Mutations in a minibinder against a RelE/ParE family toxin

The target is a type II toxin-antitoxin system RelE/ParE family toxin from a Marinimicrobia bacterium, or possibly one domain of it: MSRKKGDREKQIEDSKMRWLTRYTDWAVKRLRFDEFDEASANEFLLKVKAEILKRFPGREKEYFLIYHRRFARILLKRGIIIELYDSNAIN

The starting design is a minibinder of 94 residues: GFSDEELKRAREELFNRVVDIVFDLLREVRRRKREAGGLSEEENERLVAEFSAELRRQIEELIAEARAEGVELDEETEEDIERAKSTARRVAAR

Structure prediction before any mutation:
Amino acid sequence: MSRKKGDREKQIEDSKMRWLTRYTDWAVKRLRFDEFDEASANEFLLKVKAEILKRFPGREKEYFLIYHRRFARILLKRGIIIELYDSNAIN
Amino acid sequence: GFSDEELKRAREELFNRVVDIVFDLLREVRRRKREAGGLSEEENERLVAEFSAELRRQIEELIAEARAEGVELDEETEEDIERAKSTARRVAAR
């Protein structure tokens, strides 16, 4: 049975999920409190996206649905709209 | 009804839905501009007017649904929504 191998993979995934929570909480604070215009906000979010997808490759759809909406909401409250399309994504 | 925390959460969820509407409509505006290969100034003004009317209609429907469920908006949420609409119209006109 592969239960012990599955347990280690779950522990690694859990550790990555804890990192993701802390990292996105940090990003939310930056988006709420740092000075931004559209260009700097887009640049910041590209970096956040890259860091997340580096650790969770192939999960671009989940990133968009979960984190992009959250970040976009924060910025829209501040009167900033980021670009709707990821210029690096081909769909 | 609602506790203060439940109202706060309901208002946040309402604003999340406003954000979804804004981005869905802006995505459609961009698609139409791309497929047309660009718009004249008059065509762009008409598209922005259509966008603005549809944005208003969908947001008013959301607010009416929330009020029917007992979710009253506070001044902060109303200001956030109006700022989002104003920002969205500016972006649509680009």
């Amino acid at each position: 049975m592969s239960r012990k191998k599955g347990d280690r993979e779950k522990q690694i995934e859990d550790s990555k999920m804890r990192w993701l929570t802390r990292y996105t909480d940090w990003a939310v604070k930056r988006l709420r409190f740092d000075e931004f215009d559209e260009a700097s906000a887009n640049e910041f979010l590209l970096k956040v996206k890259a860091e997340i997808l580096k650790r969770f490759p192939g999960r671009e759809k989940e990133y968009f649905l979960i984190y992009h909406r959250r970040f976009a909401r924060i910025l829209l409250k501040r009167g900033i709209i980021i670009e709707l399309y990821d210029s690096n994504a081909i769909n | 009804g609602f506790s203060d925390e439940e109202l706060k959460r309901a208002r946040e969820e309402l604003f999340n839905r406003v954000v979804d509407i804004v981005f869905d409509l802006l995505r459609e505006v961009r698609r139409r501009k791309r497929e047309a290969g660009g718009l004249s100034e008059e065509e762009n003004e008409r598209l922005v007017a259509e966008f603005s009317a549809e944005l208003r209609r969908q947001i008013e429907e959301l607010i009416a649904e929330a009020r029917a469920e007992g979710v009253e908006l506070d001044e902060e949420t109303e200001e956030d929504i109006e700022r989002a609409k104003s920002t969205a119209r500016r972006v649509a006109a680009r």

The site consists mainly of a target helix bearing Arg69, Ala72, Arg73, Leu76 and Lys77, and the following loop, with Gly79, Ile81, Glu83 and Leu84. The starting binder lays helices 1 and 3 against this surface, covering its nonpolar side chains and forming salt bridges to target Arg69, Lys77, Glu83 and Glu38. All structures and binding outcomes here come from prediction, and none from measurement. Each variant is made from, and compared with, the best design so far, called the parent.

Thr87Ala scores above the starting design. In binder helix 3, threonine rests against target Leu76, Gly79 and Ile81, while alanine keeps only Gly79 and Ile81. Binder Asp20 also loses its salt bridge to target Arg69. These losses do not explain the gain, but a small side chain may fit better so close to the target loop. This variant becomes the parent.

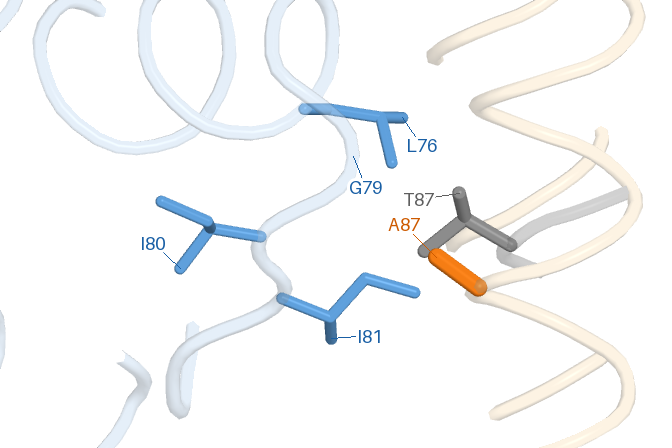
Thr87Ala, with the old side chain in gray, the new one in orange, and target Leu76, Gly79 and Ile81 in blue. Dashes in these pictures mark polar contacts in a single prediction; the text goes by what most predictions agree on, which may be fewer bonds.

Lys85Met scores level with the parent and is not kept. Neither side chain makes a lasting contact with the target from this helix 3 position, so exchanging a charge for a nonpolar group probably goes unfelt at the interface.

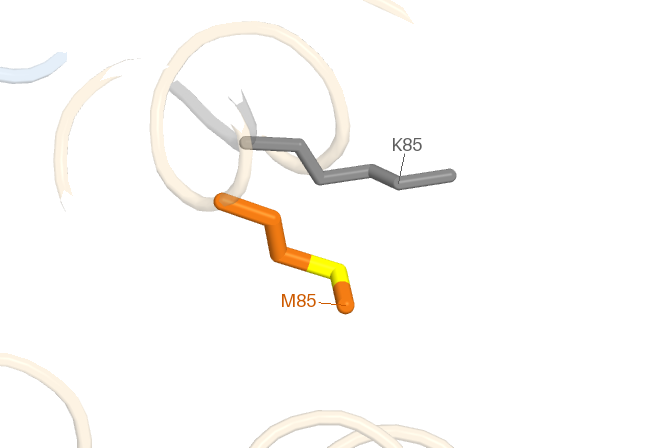
Lys85Met, with no target residue near enough to draw.

Phe23Tyr improves the modelled interface. The helix 1 ring stays against target Ala72, Ile81 and Leu84, gives up Leu76, and gains a hydrogen bond to the backbone of target Ile82. The added hydroxyl plausibly anchors the ring to the loop. Binder Leu26 and Arg30 also settle against target Leu84, with Arg30 hydrogen bonding to its backbone. Tyr23 is carried forward.

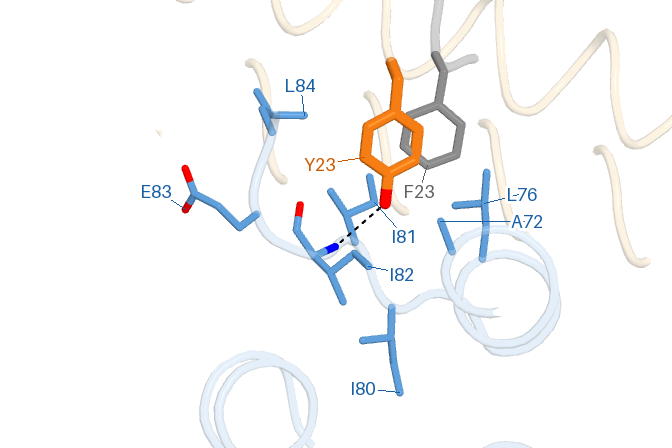
Phe23Tyr among target Ala72, Leu76, Ile81, Ile82 and Leu84.

Phe15Lys scores far below the parent. Phenylalanine in helix 1 lies against target Arg73, Leu76 and Lys77, whereas lysine finds no stable partner, and contacts with target Leu84 and Tyr85 are lost further along the helix. The ring probably covers the leucine and the hydrocarbon stems of the basic residues, a place poorly suited to another positive charge.

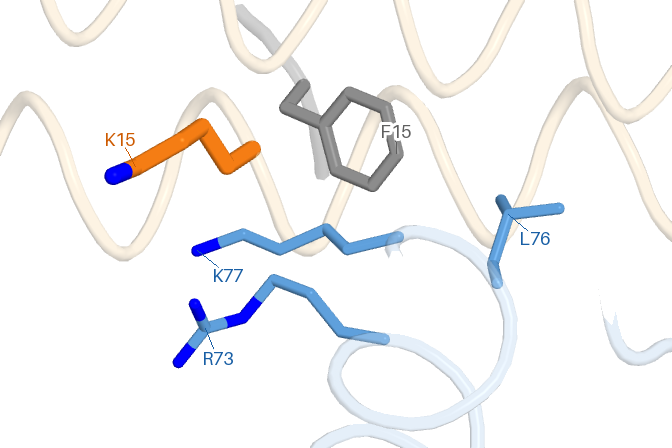
Phe15Lys beside target Arg73, Leu76 and Lys77.

Arg27Tyr leaves the modelled interaction about as strong, and the parent stays. Arginine in helix 1 touches target Tyr85 and Ser87 and hydrogen bonds to the Tyr85 backbone. Tyrosine lies against target Leu84 and Ser87 instead. Binder Asn16 gains packing with target Arg73, and binder Asp80 a salt bridge to target Lys77, which may offset the lost bond.

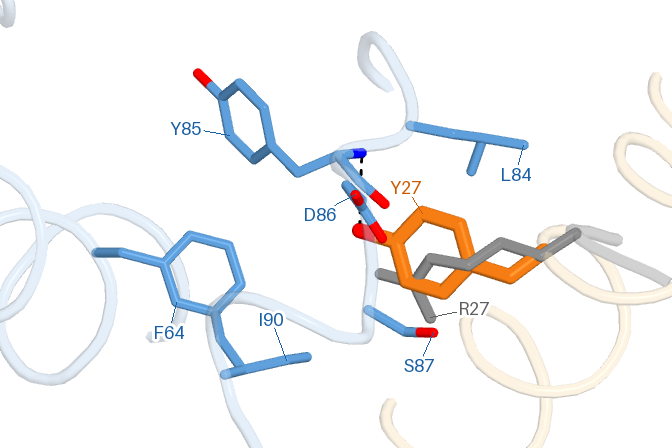
Arg27Tyr near target Leu84, Tyr85 and Ser87.

Arg30Gln makes no clear difference in silico and is set aside. From helix 1, arginine forms a salt bridge with target Glu83 and both packs against Leu84 and bonds to its backbone. Glutamine only grazes that leucine. The arginine's interactions apparently add little, perhaps because water competes for these polar groups.

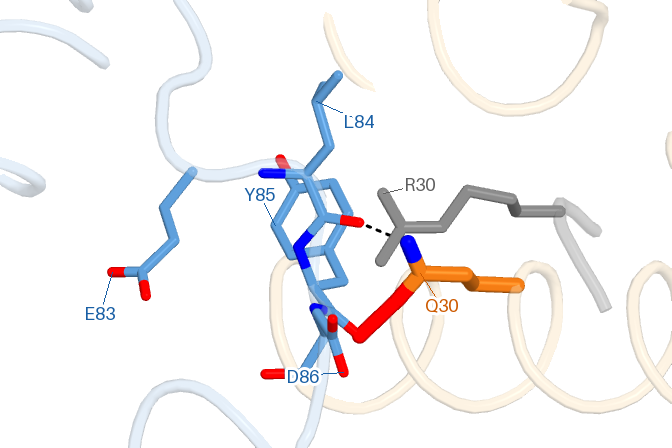
Arg30Gln next to target Glu83 and Leu84.

With Tyr23Phe + Ala87Val, the modelled interface deteriorates sharply. Removing the hydroxyl removes the hydrogen bond to target Ile82, while valine touches target Gly79 and Ile81 as alanine does. Binder Val22, Leu26 and Arg27 lose interactions with target Leu76, Leu84 and Tyr85, respectively. Undoing the earlier tyrosine gain probably accounts for some of the drop, and the branched valine may add crowding, but its share is not isolated.

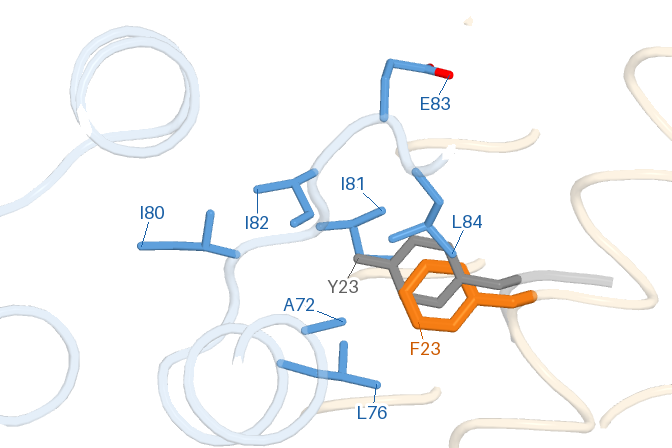
Tyr23Phe with target Ala72, Ile81, Ile82 and Leu84.

Tyr23Leu underperforms the parent in silico by a wide margin. Leucine retains target Leu84 but loses Ala72, Ile81 and the bond to Ile82. Binder Arg27 and Arg30 also lose their hydrogen bonds to the target loop. Nonpolar character alone seems insufficient here, where a ring can span the target's helix and loop.

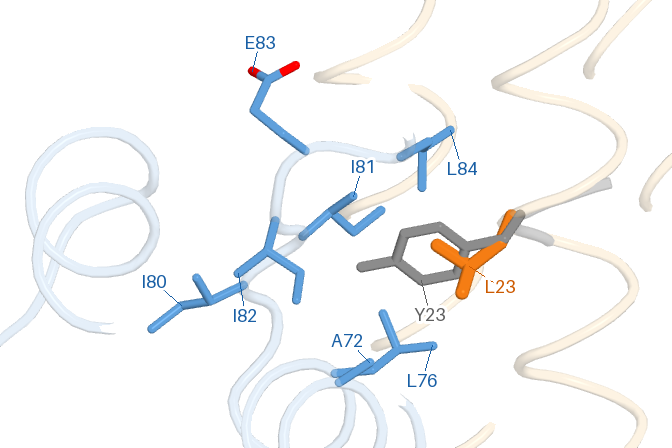
Tyr23Leu amid target Ala72, Ile81, Ile82 and Leu84.

Arg94Lys is expected neither to help nor to hurt, and the parent keeps arginine. Both versions of the binder's terminal residue form a salt bridge with target Glu38, so either positive group appears to serve.

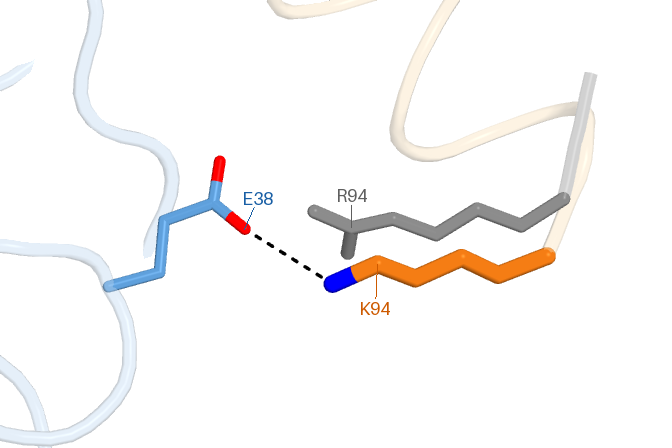
Arg94Lys opposite target Glu38.

Arg90Ser + Arg94Lys scores about the same as the parent and is not adopted. Lysine again preserves the salt bridge to target Glu38. In helix 3, the short serine loses the hydrogen bond that Arg90 makes to the backbone of target Gly79, suggesting that this bond is dispensable in this parent.

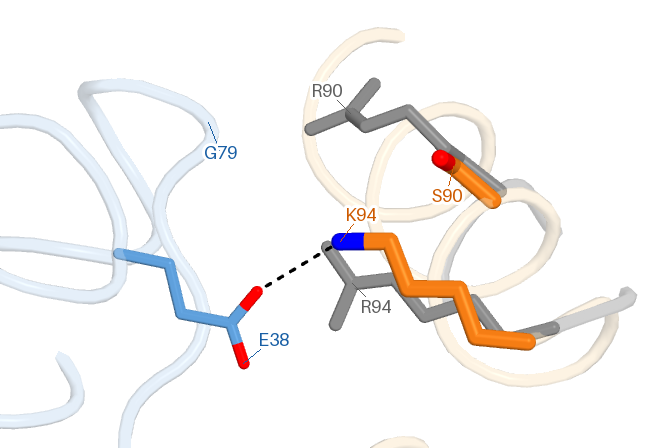
Arg90Ser + Arg94Lys with target Glu38 and Gly79.

Ala87Leu + Ala88Asp makes the modelled interaction much weaker. Leucine reaches target Leu76 as well as Gly79 and Ile81, while aspartate loses the faint contact of Ala88 with target Ile81. Binder Arg27 and Arg30 lose their bonds to the target loop. Bulk at 87 may push the partners apart, or a charge at 88 may disturb the binder's own packing; this pair cannot distinguish the two.

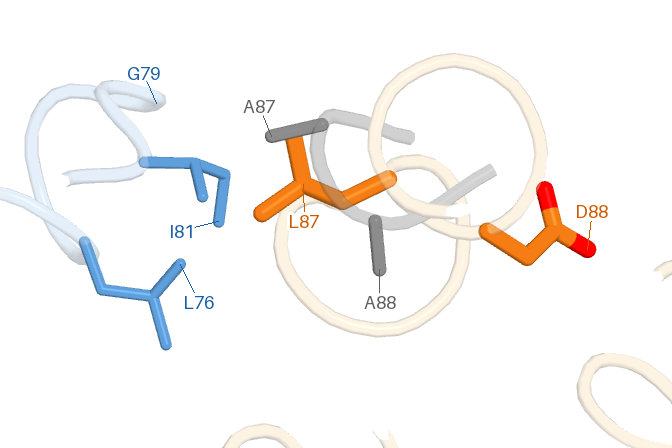
Ala87Leu + Ala88Asp near target Leu76, Gly79 and Ile81.

Phe15Gln is expected to hurt considerably. Where the ring covers target Arg73, Leu76 and Lys77, glutamine merely brushes the basic residues. Since a neutral polar side chain also fares badly, the earlier lysine result probably reflects lost nonpolar packing and not just charge repulsion.

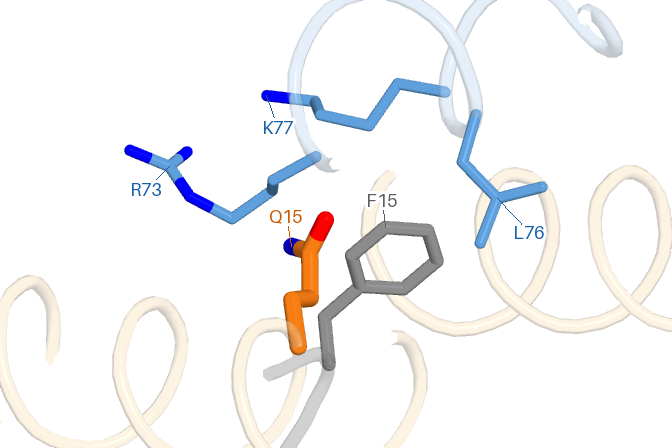
Phe15Gln alongside target Arg73, Leu76 and Lys77.

Val19Phe + Arg30Gln outperforms the parent in silico. Valine in helix 1 contacts target Arg73 and Leu76, and the larger phenylalanine extends to Ala72, which binder Tyr23 now leaves. Gln30 rests against target Leu84 without the arginine's salt bridge or hydrogen bond. Arg30Gln alone is neutral in the same parent, so the gain most likely comes from Phe19 covering more of the target helix. Both mutations pass into the new parent.

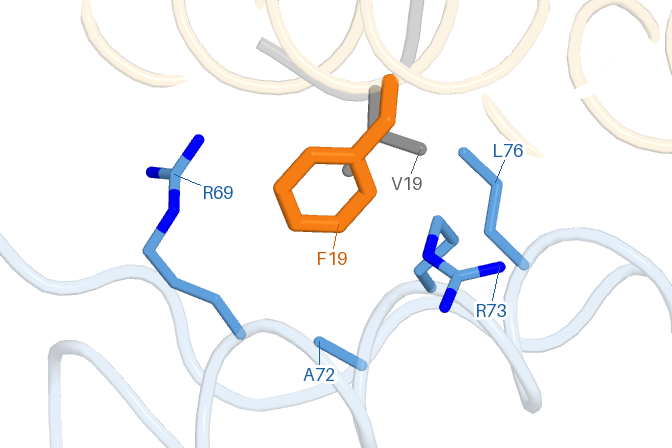
Val19Phe beside target Arg69, Ala72, Arg73 and Leu76.

Phe19Leu + Ala87Met scores far below this parent. The original residues meet the target at Ala72, Arg73 and Leu76 and at Gly79 and Ile81, respectively. The variant cannot be placed reliably on the target, so its contacts are unknown. Loss of the ring, crowding at 87, or both could be responsible.

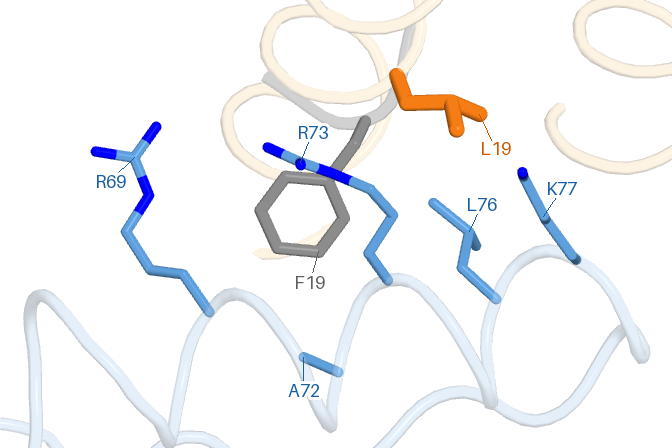
Phe19Leu with target Ala72, Arg73 and Leu76.

Gln30Ile + Asp80Gln performs on a par with the parent in silico and is not retained. Isoleucine takes over the contact with target Leu84, and position 80 in helix 3 stays against target Lys77, although binder Tyr23 slips off target Ile81. Neither a polar group at 30 nor a negative charge at 80 appears essential.

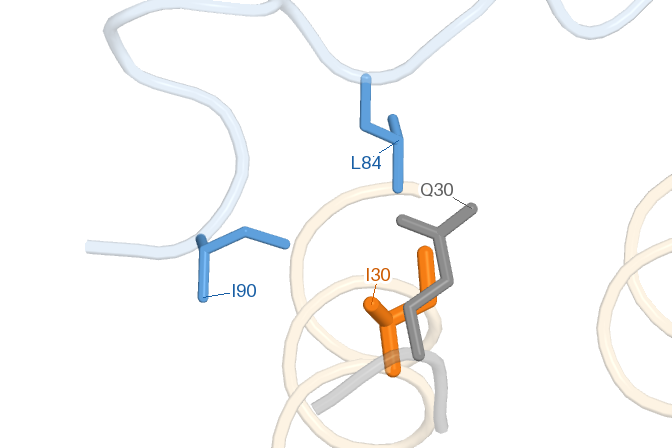
Gln30Ile near target Leu84 and Ile90.

Phe15Gln, now in the parent carrying Phe19, greatly weakens the modelled interaction. Packing against target Arg73, Leu76 and Lys77 dwindles to a glancing contact with Lys77, and the binder shifts. Its Tyr23 leaves target Ile81 and Ile82 for His68 and Arg69, and its Leu26 loses target Ile81. A ring at 19 evidently cannot stand in for Phe15, which may help hold the binder in register.

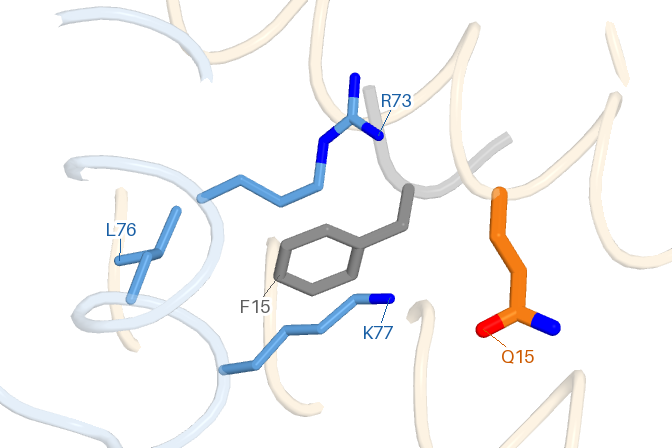
Phe15Gln and target Arg73, Leu76 and Lys77.

Arg27Tyr + Arg90Met scores below the parent. The arginines' hydrogen bonds to the backbone of target Tyr85 and Gly79 disappear; tyrosine only skims target Leu84, and methionine has no persistent contact. Each arginine is replaceable in an earlier parent, so losing both may be what matters, though the methionine and the changed background could also contribute.

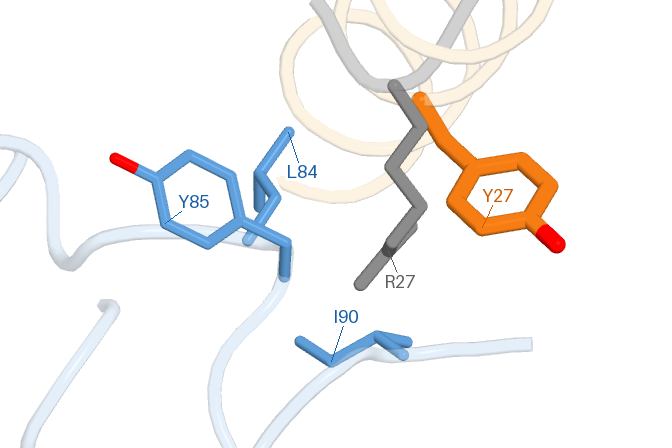
Arg27Tyr next to target Leu84, Tyr85 and Ile90.

Glu12Ile + Phe19Ile underperforms heavily in silico. Position 12 in helix 1 makes no regular target contact before or after. Ile19 keeps target Arg73 and Leu76 but loses Ala72, and new salt bridges from binder Asp80 and Arg90 to target Lys77 and Glu38 do not compensate. The missing ring is a plausible cause, but an indirect effect of Ile12 cannot be excluded.

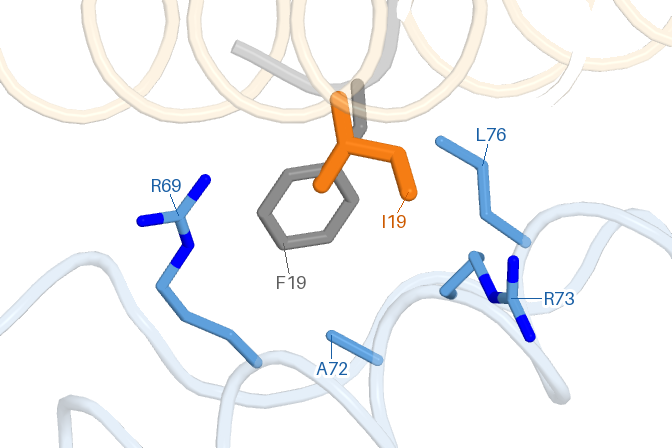
Phe19Ile among target Arg69, Ala72, Arg73 and Leu76.

Ala87Asp is expected to hurt severely. Alanine sits against target Gly79 and Ile81, whereas the aspartate variant yields no trustworthy bound arrangement. A likely reason is that a larger, charged group would have to shed water in a tight, largely nonpolar spot.

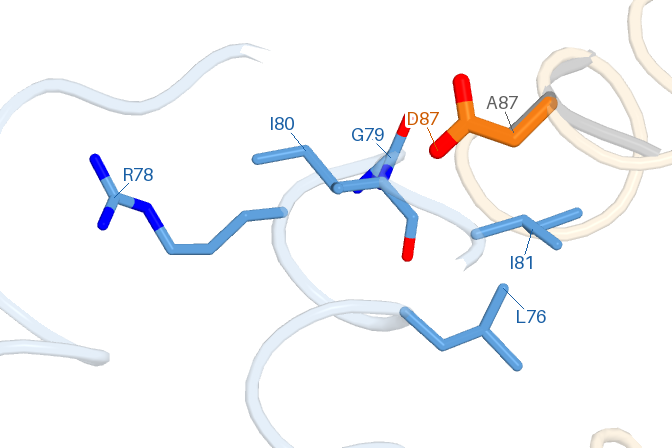
Ala87Asp, laid onto the parent's pose, with target Leu76, Gly79 and Ile81.

The best design overall carries Val19Phe + Phe23Tyr + Arg30Gln + Thr87Ala, scores far above the start, and has a confidently predicted interface: GFSDEELKRAREELFNRVFDIVYDLLREVQRRKREAGGLSEEENERLVAEFSAELRRQIEELIAEARAEGVELDEETEEDIERAKSAARRVAAR

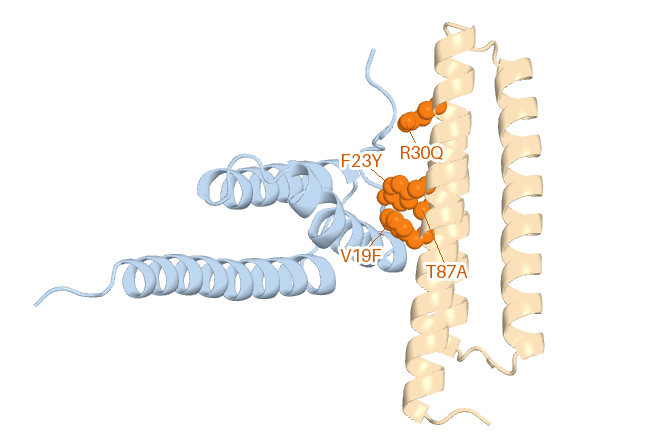
The whole final complex, with the target pale blue, the binder pale orange, and side chains that differ from the start as orange spheres.

Against this target, the predictions favor a row of aromatic residues along binder helix 1. Phe15 and Phe19 cover the target helix across Ala72, Arg73, Leu76 and Lys77, while Tyr23 lies against target Ile81 and Leu84 and hydrogen bonds to the Ile82 backbone. On helix 3 they favor a small, nonpolar alanine at 87, facing target Gly79 and Ile81. Binder Val22, Leu26, Ala84 and Val91 complete the nonpolar surface, although no variant tests them.

The surrounding positions look more forgiving. Binder position 30 accepts arginine, glutamine or isoleucine, 80 accepts glutamine, and 94 takes either lysine or arginine, while extra salt bridges do not rescue variants with altered central packing. The predictions argue against polar residues at 15, smaller aliphatic residues in place of the rings at 19 and 23, and a negative charge at 87. On the less direct evidence of paired mutations, they also disfavor bulk at 87 and replacing Arg27 and Arg90 together.